A binder to this RelE/ParE family toxin from Hymenobacter faced a mixed chemical surface: a helical stretch with acidic and hydrophobic side chains close together, bordered by loops bearing aromatic and charged groups. Burying the apolar parts meant also accommodating the charges beside them.

Target sequence: MSETARTVNLTETFLDGLAAIQAYQGQAEAAKGRQLSSAIVDFACDVIGAFPHAYPRHHIPQHPDRDYRRAVFRRDYVLIYRVTENEVTFLLIYGARQNPPDTLPE

Starting nanobody sequence: QVQLVESGGGLVQAGGSLRLSCAASGSLSSFFAIGWYRQAPGKERELVAAIIIRKGSTYYADSVKGRFTISRDNAKNTVYLQMNSLKPEDTAVYYCAAKPARSNRIYWGQGTQVTVSS

Here is the predicted structure of the unmutated complex.
Amino acid sequence: MSETARTVNLTETFLDGLAAIQAYQGQAEAAKGRQLSSAIVDFACDVIGAFPHAYPRHHIPQHPDRDYRRAVFRRDYVLIYRVTENEVTFLLIYGARQNPPDTLPE
Amino acid sequence: QVQLVESGGGLVQAGGSLRLSCAASGSLSSFFAIGWYRQAPGKERELVAAIIIRKGSTYYADSVKGRFTISRDNAKNTVYLQMNSLKPEDTAVYYCAAKPARSNRIYWGQGTQVTVSS
Repeated sequence: MSETARTVNLTETFLDGLAAIQAYQGQAEAAKGRQLSSAIVDFACDVIGAFPHAYPRHHIPQHPDRDYRRAVFRRDYVLIYRVTENEVTFLLIYGARQNPPDTLPE
Repeated sequence: QVQLVESGGGLVQAGGSLRLSCAASGSLSSFFAIGWYRQAPGKERELVAAIIIRKGSTYYADSVKGRFTISRDNAKNTVYLQMNSLKPEDTAVYYCAAKPARSNRIYWGQGTQVTVSS
């Protein structure tokens, strides 16, 4: 498997989801929301950024030729990301108890 | 040039313990992250545990959390995977993988077989 240099990208949709998680979990205590969002970013950038193929493929019927992956943070949050030769792109984050969106940004 | 040499695999009864070692050819401080993967027959390779060298933070797959511990010995340039309460489902080839701090290239060891008998 080719191991090329990869940039970690956090899309606007992913960041919006993260901000919503931070706000919701920080309603009673803002510091807890910030700690959670910071931990999620560290997981995305450090663990997944270092080992992008560590998680199972996530099949998207609209894009069967693309390498999407699905990771779960602390059993609570699903992260959907795409792997290419040059990039790891985080597309979406949502609560593990929620249904995933029908489509993902490209 | 990075070389990773795994050792410590073998045959063990269920409930037993093994410690895997991953000896690196250079200082551990030169790496961003070092992790352990495993691959069982007919299954995809999965990340079992990882350590982020500068931060010291660790990650574990849910299937091994509480039973496996990743650690390091900087003086020996070695990362360990302590595997306790082993189950037949832990049977796999275990691979050490490392990402250098200044490169996106992943270096892999040759793997070490772990077989857990019932």

Residues were numbered sequentially along each chain, not by an antibody scheme. All structures and effects came from computational predictions and comparisons between them, and none was measured.

Initially, the binder's Ala33, Tyr37, Leu47 and Ile106 gathered around target Phe51, while Lys55 and Asp62 formed salt bridges. Each trial made replacements in the binder and was compared with the parent, the best design up to that point.

## Trial 1: position 35

The replacement p.Gly35Ile filled out a CDR1 position that only grazed target Phe51. Against the parent, predicted binding was far weaker. No reliable complex emerged, perhaps because a branched side chain took up space that Phe51 needed.

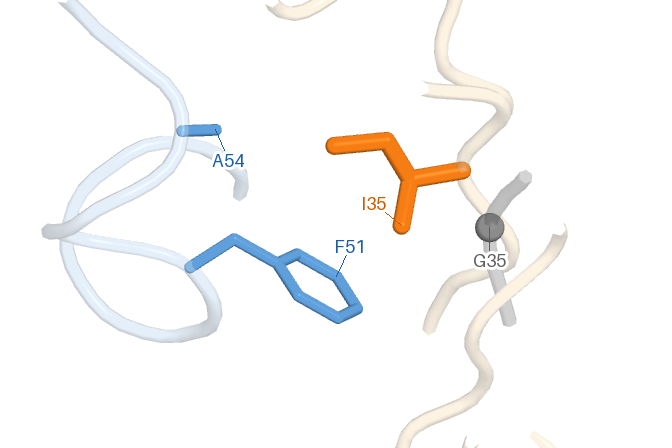
The p.Gly35Ile site near target Phe51 and Ala54, with the old residue gray, the new orange and the target blue. Here and below, any dashes link polar atoms that lie close in one sampled model; the text goes by what most predictions agree on, which may be fewer bonds.

## Trial 2: position 30

In CDR1, p.Ser30Arg changed a residue without stable target contacts. Incorporating it was predicted to boost affinity, and the variant became the parent. Arg30 made no lasting contact either, so any effect was presumably indirect. Elsewhere, binder Lys99 reached target Phe51 and Asn104 gained a hydrogen bond to the backbone of target Glu85, although Lys65 approached the like-charged target Arg74.

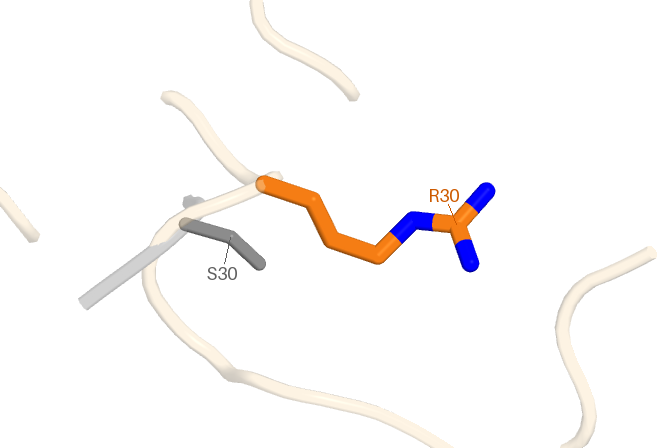
The p.Ser30Arg site, with no target residue close enough to draw.

## Trial 3: positions 52, 59 and 104

With p.Ile52Asn/p.Tyr59Asp/p.Asn104Arg, three interface residues changed. Ile52 had rested on target Asp46, Tyr59 had covered Phe43 and Val47, and Asn104 had hydrogen-bonded to the backbone of Thr4, Arg6 and Glu85. Binding was predicted to be greatly weakened relative to the parent. The binder could not be placed reliably; lost apolar packing was a plausible but unisolated cause.

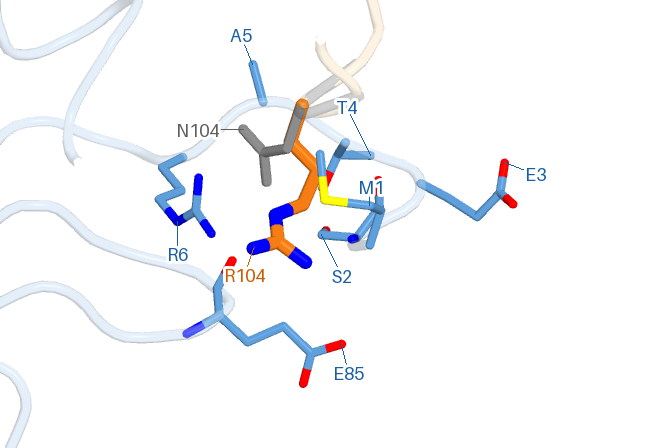
The p.Asn104Arg replacement, overlaid on the parent's pose near target Thr4, Arg6 and Glu85.

## Trial 4: positions 32, 55, 59 and 106

The set p.Phe32Tyr/p.Lys55Glu/p.Tyr59Asp/p.Ile106Tyr altered, in order, contacts with target Asp46 and Ala50, a salt bridge to Asp46, and packing against Phe43, Val47 and Phe51. Modelled binding was much weaker than the parent's, with no dependable arrangement. Two new carboxylates facing an acidic helix may have contributed.

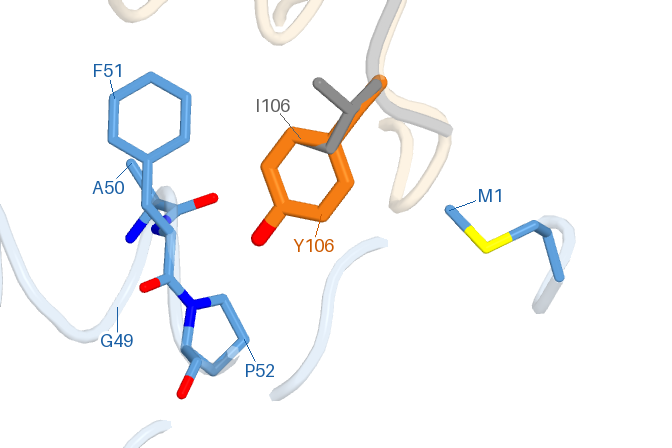
The p.Ile106Tyr replacement, overlaid on the parent's pose near target Ala50 and Phe51.

## Trial 5: positions 32, 33, 103 and 104

In p.Phe32His/p.Ala33Ser/p.Ser103Gly/p.Asn104Glu, the first two residues had lain against target Asp46, Ala50 and Phe51. Ser103 had brushed the target's N-terminal segment, to which Asn104 was hydrogen-bonded. The combination was expected to reduce affinity sharply. Its placement was uncertain, possibly because polar groups suited the apolar patch poorly.

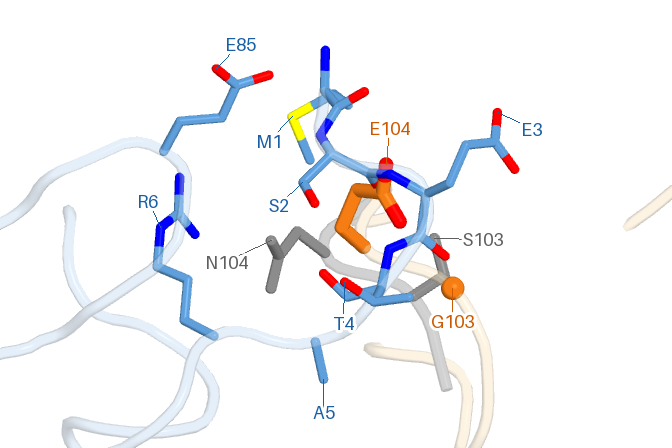
The p.Ser103Gly/p.Asn104Glu replacements, overlaid on the parent's pose near target Glu3, Ala5 and Arg6.

## Trial 6: position 99

The CDR3 replacement p.Lys99Trp removed a side chain lying across target Ala50 and Phe51. The prediction was for greatly weakened binding, without a credible complex. A rigid indole probably could not follow the path of lysine's slender chain.

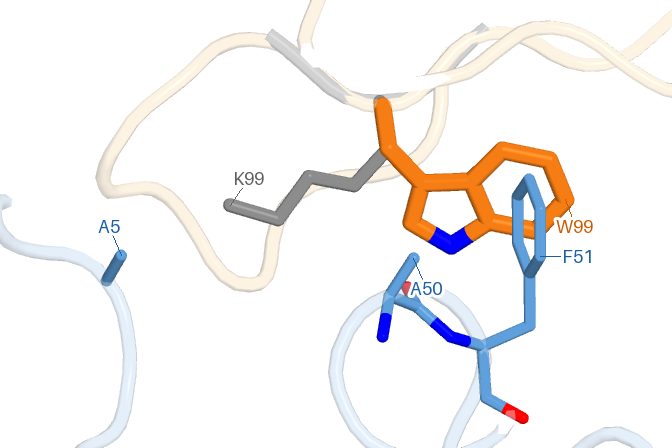
The p.Lys99Trp replacement, overlaid on the parent's pose near target Ala50 and Phe51.

## Trial 7: position 99

At the same contact with target Ala50 and Phe51, p.Lys99Arg conserved the charge. Compared with the parent, computed binding was far weaker. Arg99 kept Ala50 but lost Phe51, and binder Asp62 lost its salt bridge to target Arg75. Lysine's shape therefore seemed to matter beyond its charge.

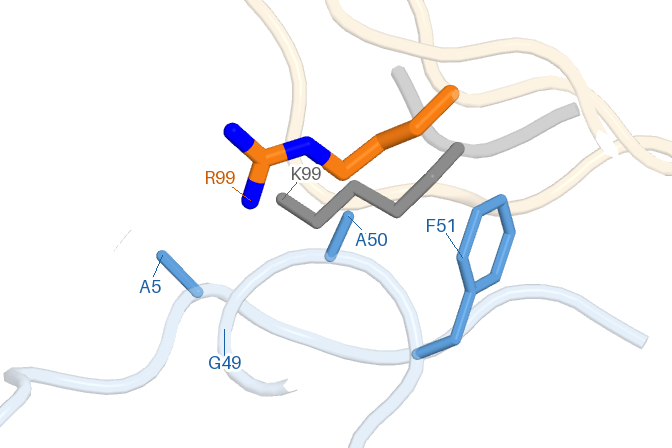
The p.Lys99Arg site near target Ala50 and Phe51.

## Trial 8: position 34

The replacement p.Ile34Met lengthened a residue in marginal contact with target Phe51. It was predicted to reduce affinity. Met34 remained equally peripheral, but the salt bridge from binder Asp62 to target Arg75 disappeared. Losing β-branching may have shifted CDR1, though the contacts did not establish this.

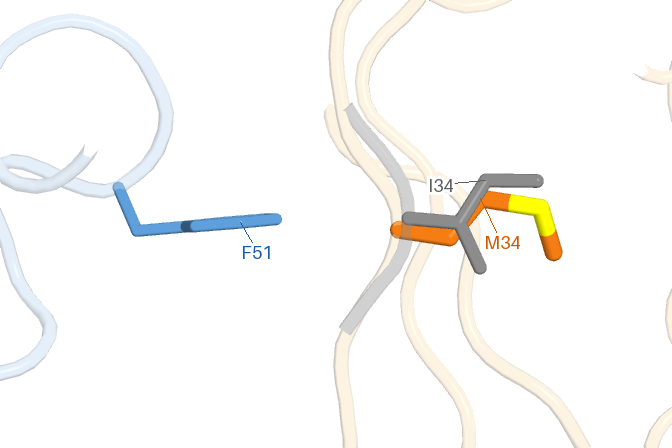
The p.Ile34Met site near target Phe51.

## Trial 9: positions 32, 35 and 104

All three replacements in p.Phe32Trp/p.Gly35Ser/p.Asn104His added bulk, at residues touching target Asp46 and Ala50, skimming Phe51, and bonding to the loop backbone, respectively. Binding was computed to be severely weakened relative to the parent. No convincing complex formed, and crowding at any of these sites could have been responsible.

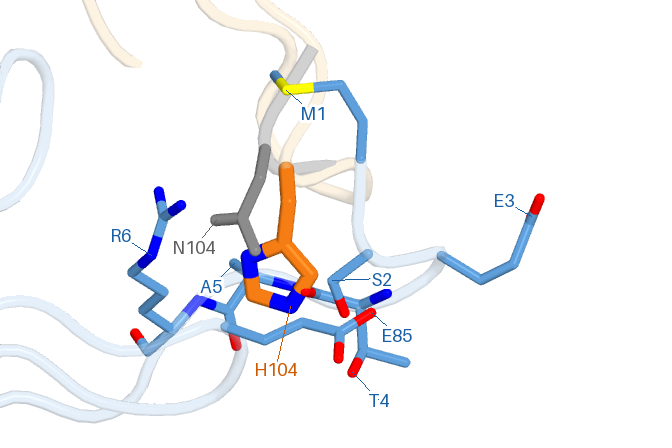
The p.Asn104His replacement, overlaid on the parent's pose near target Thr4, Arg6 and Glu85.

## Trial 10: positions 34, 54 and 102

The set p.Ile34Val/p.Arg54Glu/p.Arg102Tyr involved peripheral residues: Ile34 grazed target Phe51, Arg54 had no persistent partner, and Arg102 brushed Glu3, Thr4 and Ala5. Predicted binding was stronger than the parent's, and all three replacements were carried forward. The new residues were just as peripheral, and binder Lys55 lost its packing against target Asp46, so the contacts left the gain unexplained.

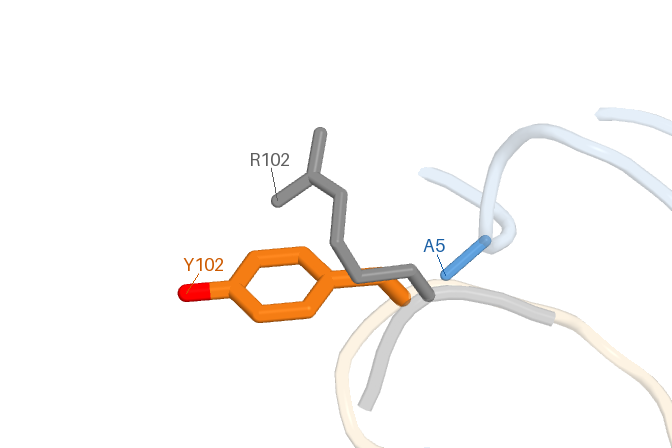
The p.Arg102Tyr site near target Ala5.

## Trial 11: position 104

The replacement p.Asn104Tyr removed an amide that lay against target Ala5 and Arg6 and hydrogen-bonded to the backbone of Arg6 and Glu85. Incorporating it was predicted to reduce affinity drastically, and no trustworthy placement remained. This single change suggested that a compact amide fitted between the two backbone segments where a phenol could not.

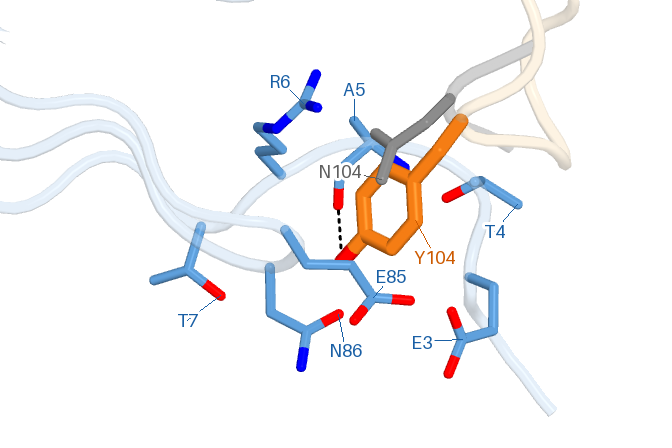
The p.Asn104Tyr site near target Ala5, Arg6 and Glu85.

## Trial 12: positions 52, 103, 104 and 107

In p.Ile52Ser/p.Ser103Asn/p.Asn104Thr/p.Tyr107Thr, Ile52 had contacted target Asp46, Ser103 had skimmed the N-terminal segment, Asn104 had bonded to the backbone, and Tyr107 had lacked a regular partner. Modelled binding fell far below the parent's, with the complex poorly defined. Threonine may have lacked the amide's reach, but the other replacements confounded that reading.

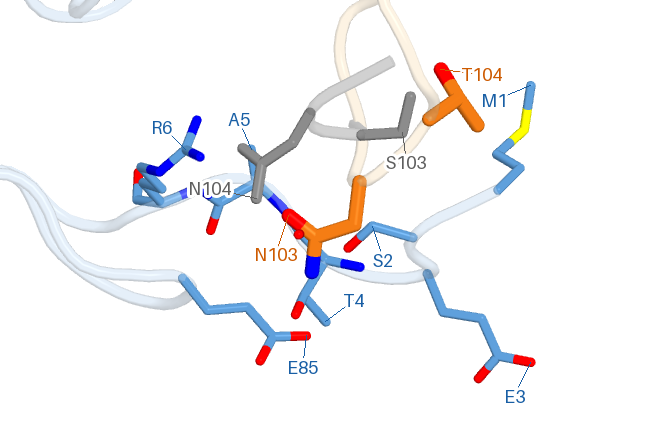
The p.Ser103Asn/p.Asn104Thr replacements, overlaid on the parent's pose near target Thr4, Arg6 and Glu85.

## Trial 13: positions 35, 99, 102 and 103

The set p.Gly35Phe/p.Lys99Val/p.Tyr102Asp/p.Ser103Tyr changed two neighbours of target Phe51 and two residues lightly touching Thr4 and Ala5. Against the parent, predicted binding was much weaker. No reliable placement was found, consistent with the earlier sensitivity of positions 35 and 99.

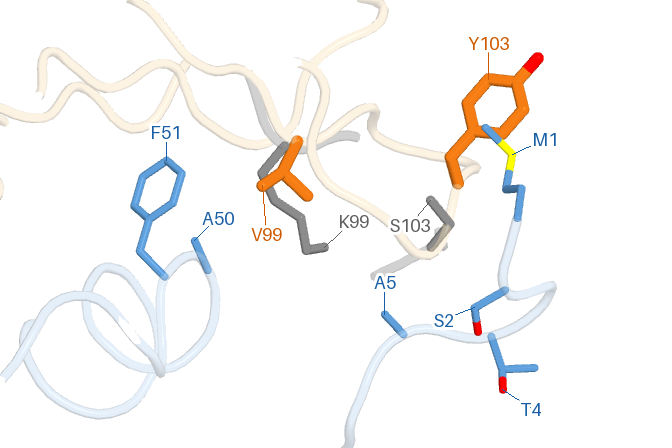
The p.Lys99Val/p.Ser103Tyr replacements, overlaid on the parent's pose near target Ala5, Ala50 and Phe51.

## Trial 14: positions 30, 59, 100 and 101

In p.Arg30Ser/p.Tyr59Phe/p.Pro100Ala/p.Ala101Arg, only Tyr59 had made substantial contact, with target Phe43 and Val47; Ala101 had grazed Ala5. The combination was expected to boost affinity and became the parent, returning position 30 to serine. Phe59 additionally reached target Asp42, and binder Asp62 settled against target Arg74, while the other new residues stayed peripheral. The ring may have fitted better without its hydroxyl, but no variant isolated this effect.

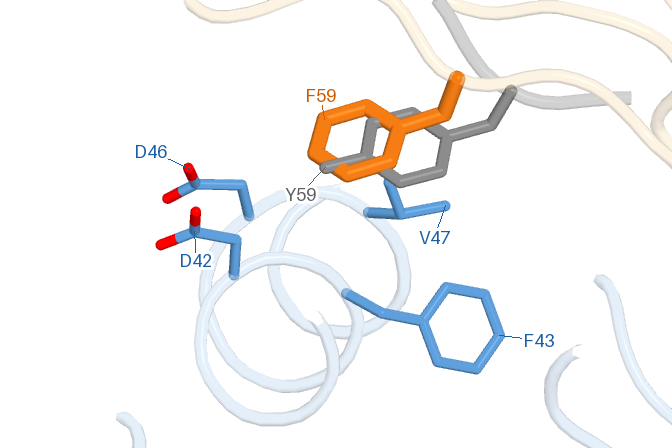
The p.Tyr59Phe site near target Asp42, Phe43, Asp46 and Val47.

## Trial 15: positions 52, 102 and 103

The set p.Ile52Thr/p.Tyr102Ser/p.Ser103Pro altered the contact with target Asp46 and two slight contacts with Glu3, Thr4 and Ala5. Binding was predicted to be greatly weakened relative to the parent, and the binder's position became uncertain. Reduced packing at position 52 or a proline constraining CDR3 could have accounted for this.

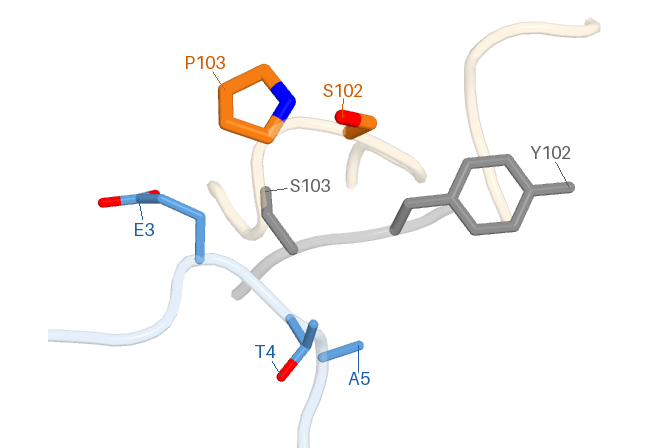
The p.Tyr102Ser/p.Ser103Pro replacements, overlaid on the parent's pose near target Glu3, Thr4 and Ala5.

## Trial 16: position 59

The replacement p.Phe59Leu removed the ring covering target Asp42, Phe43 and Val47. Computed binding was far weaker than the parent's, with no well-defined complex. Since tyrosine and phenylalanine had both served here, the patch apparently needed a broad aromatic face rather than hydrophobicity alone.

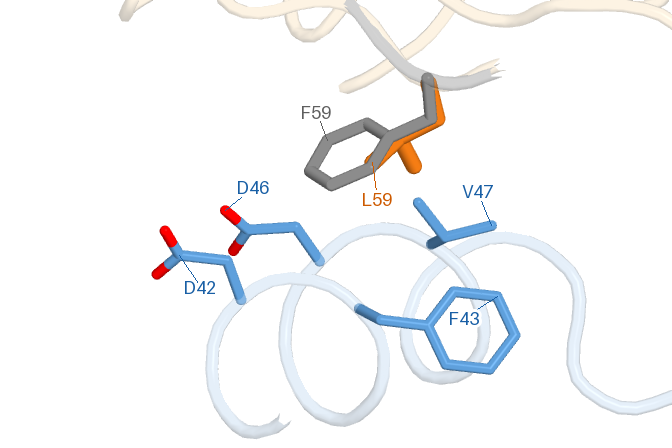
The p.Phe59Leu replacement, overlaid on the parent's pose near target Asp42, Phe43 and Val47.

## Trial 17: position 102

The replacement p.Tyr102Asn shortened a residue at the edge of target Glu3, Thr4 and Ala5. It was predicted to leave affinity essentially unaltered, and the parent was retained. Asn102 made the same slight contacts, suggesting that the ring contributed little.

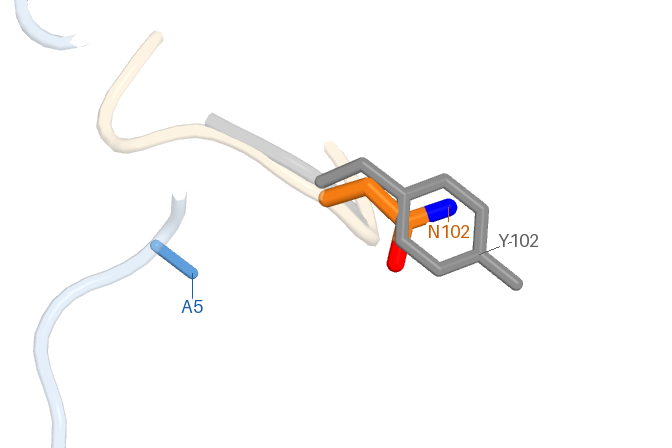
The p.Tyr102Asn site near target Ala5.

## The resulting design

The best design came from trial 14 and carried p.Ile34Val/p.Arg54Glu/p.Tyr59Phe/p.Pro100Ala/p.Ala101Arg/p.Arg102Tyr. Its interface was modelled confidently, and its predicted binding far exceeded that of the starting nanobody.

Final sequence: QVQLVESGGGLVQAGGSLRLSCAASGSLSSFFAVGWYRQAPGKERELVAAIIIEKGSTFYADSVKGRFTISRDNAKNTVYLQMNSLKPEDTAVYYCAAKARYSNRIYWGQGTQVTVSS

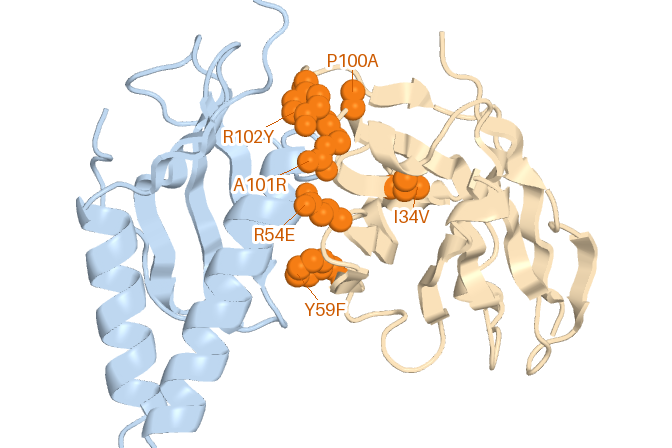
The final complex, with the target pale blue, the binder pale orange and side chains differing from the start as orange spheres.

The predictions favored an aromatic ring at binder position 59 over target Phe43 and Val47, lysine at 99 across Ala50 and Phe51, and asparagine at 104 bonding to the backbone of Arg6 and Glu85. Target Phe51 was best left surrounded by binder Ala33, Tyr37 and Ile106, with glycine at 35 apparently giving it room. Binder Phe32, Ile52 and Lys55 met target Asp46, the last through a salt bridge, but these were changed only in combinations. Binder Asp62 lay against target Arg74 and Arg75.

The models argued against added bulk at 35, 99 or 104, methionine at 34, loss of the ring at 59 and, less certainly, acidic groups facing the helix. Gains came with largely peripheral replacements that preserved the character of the central contacts.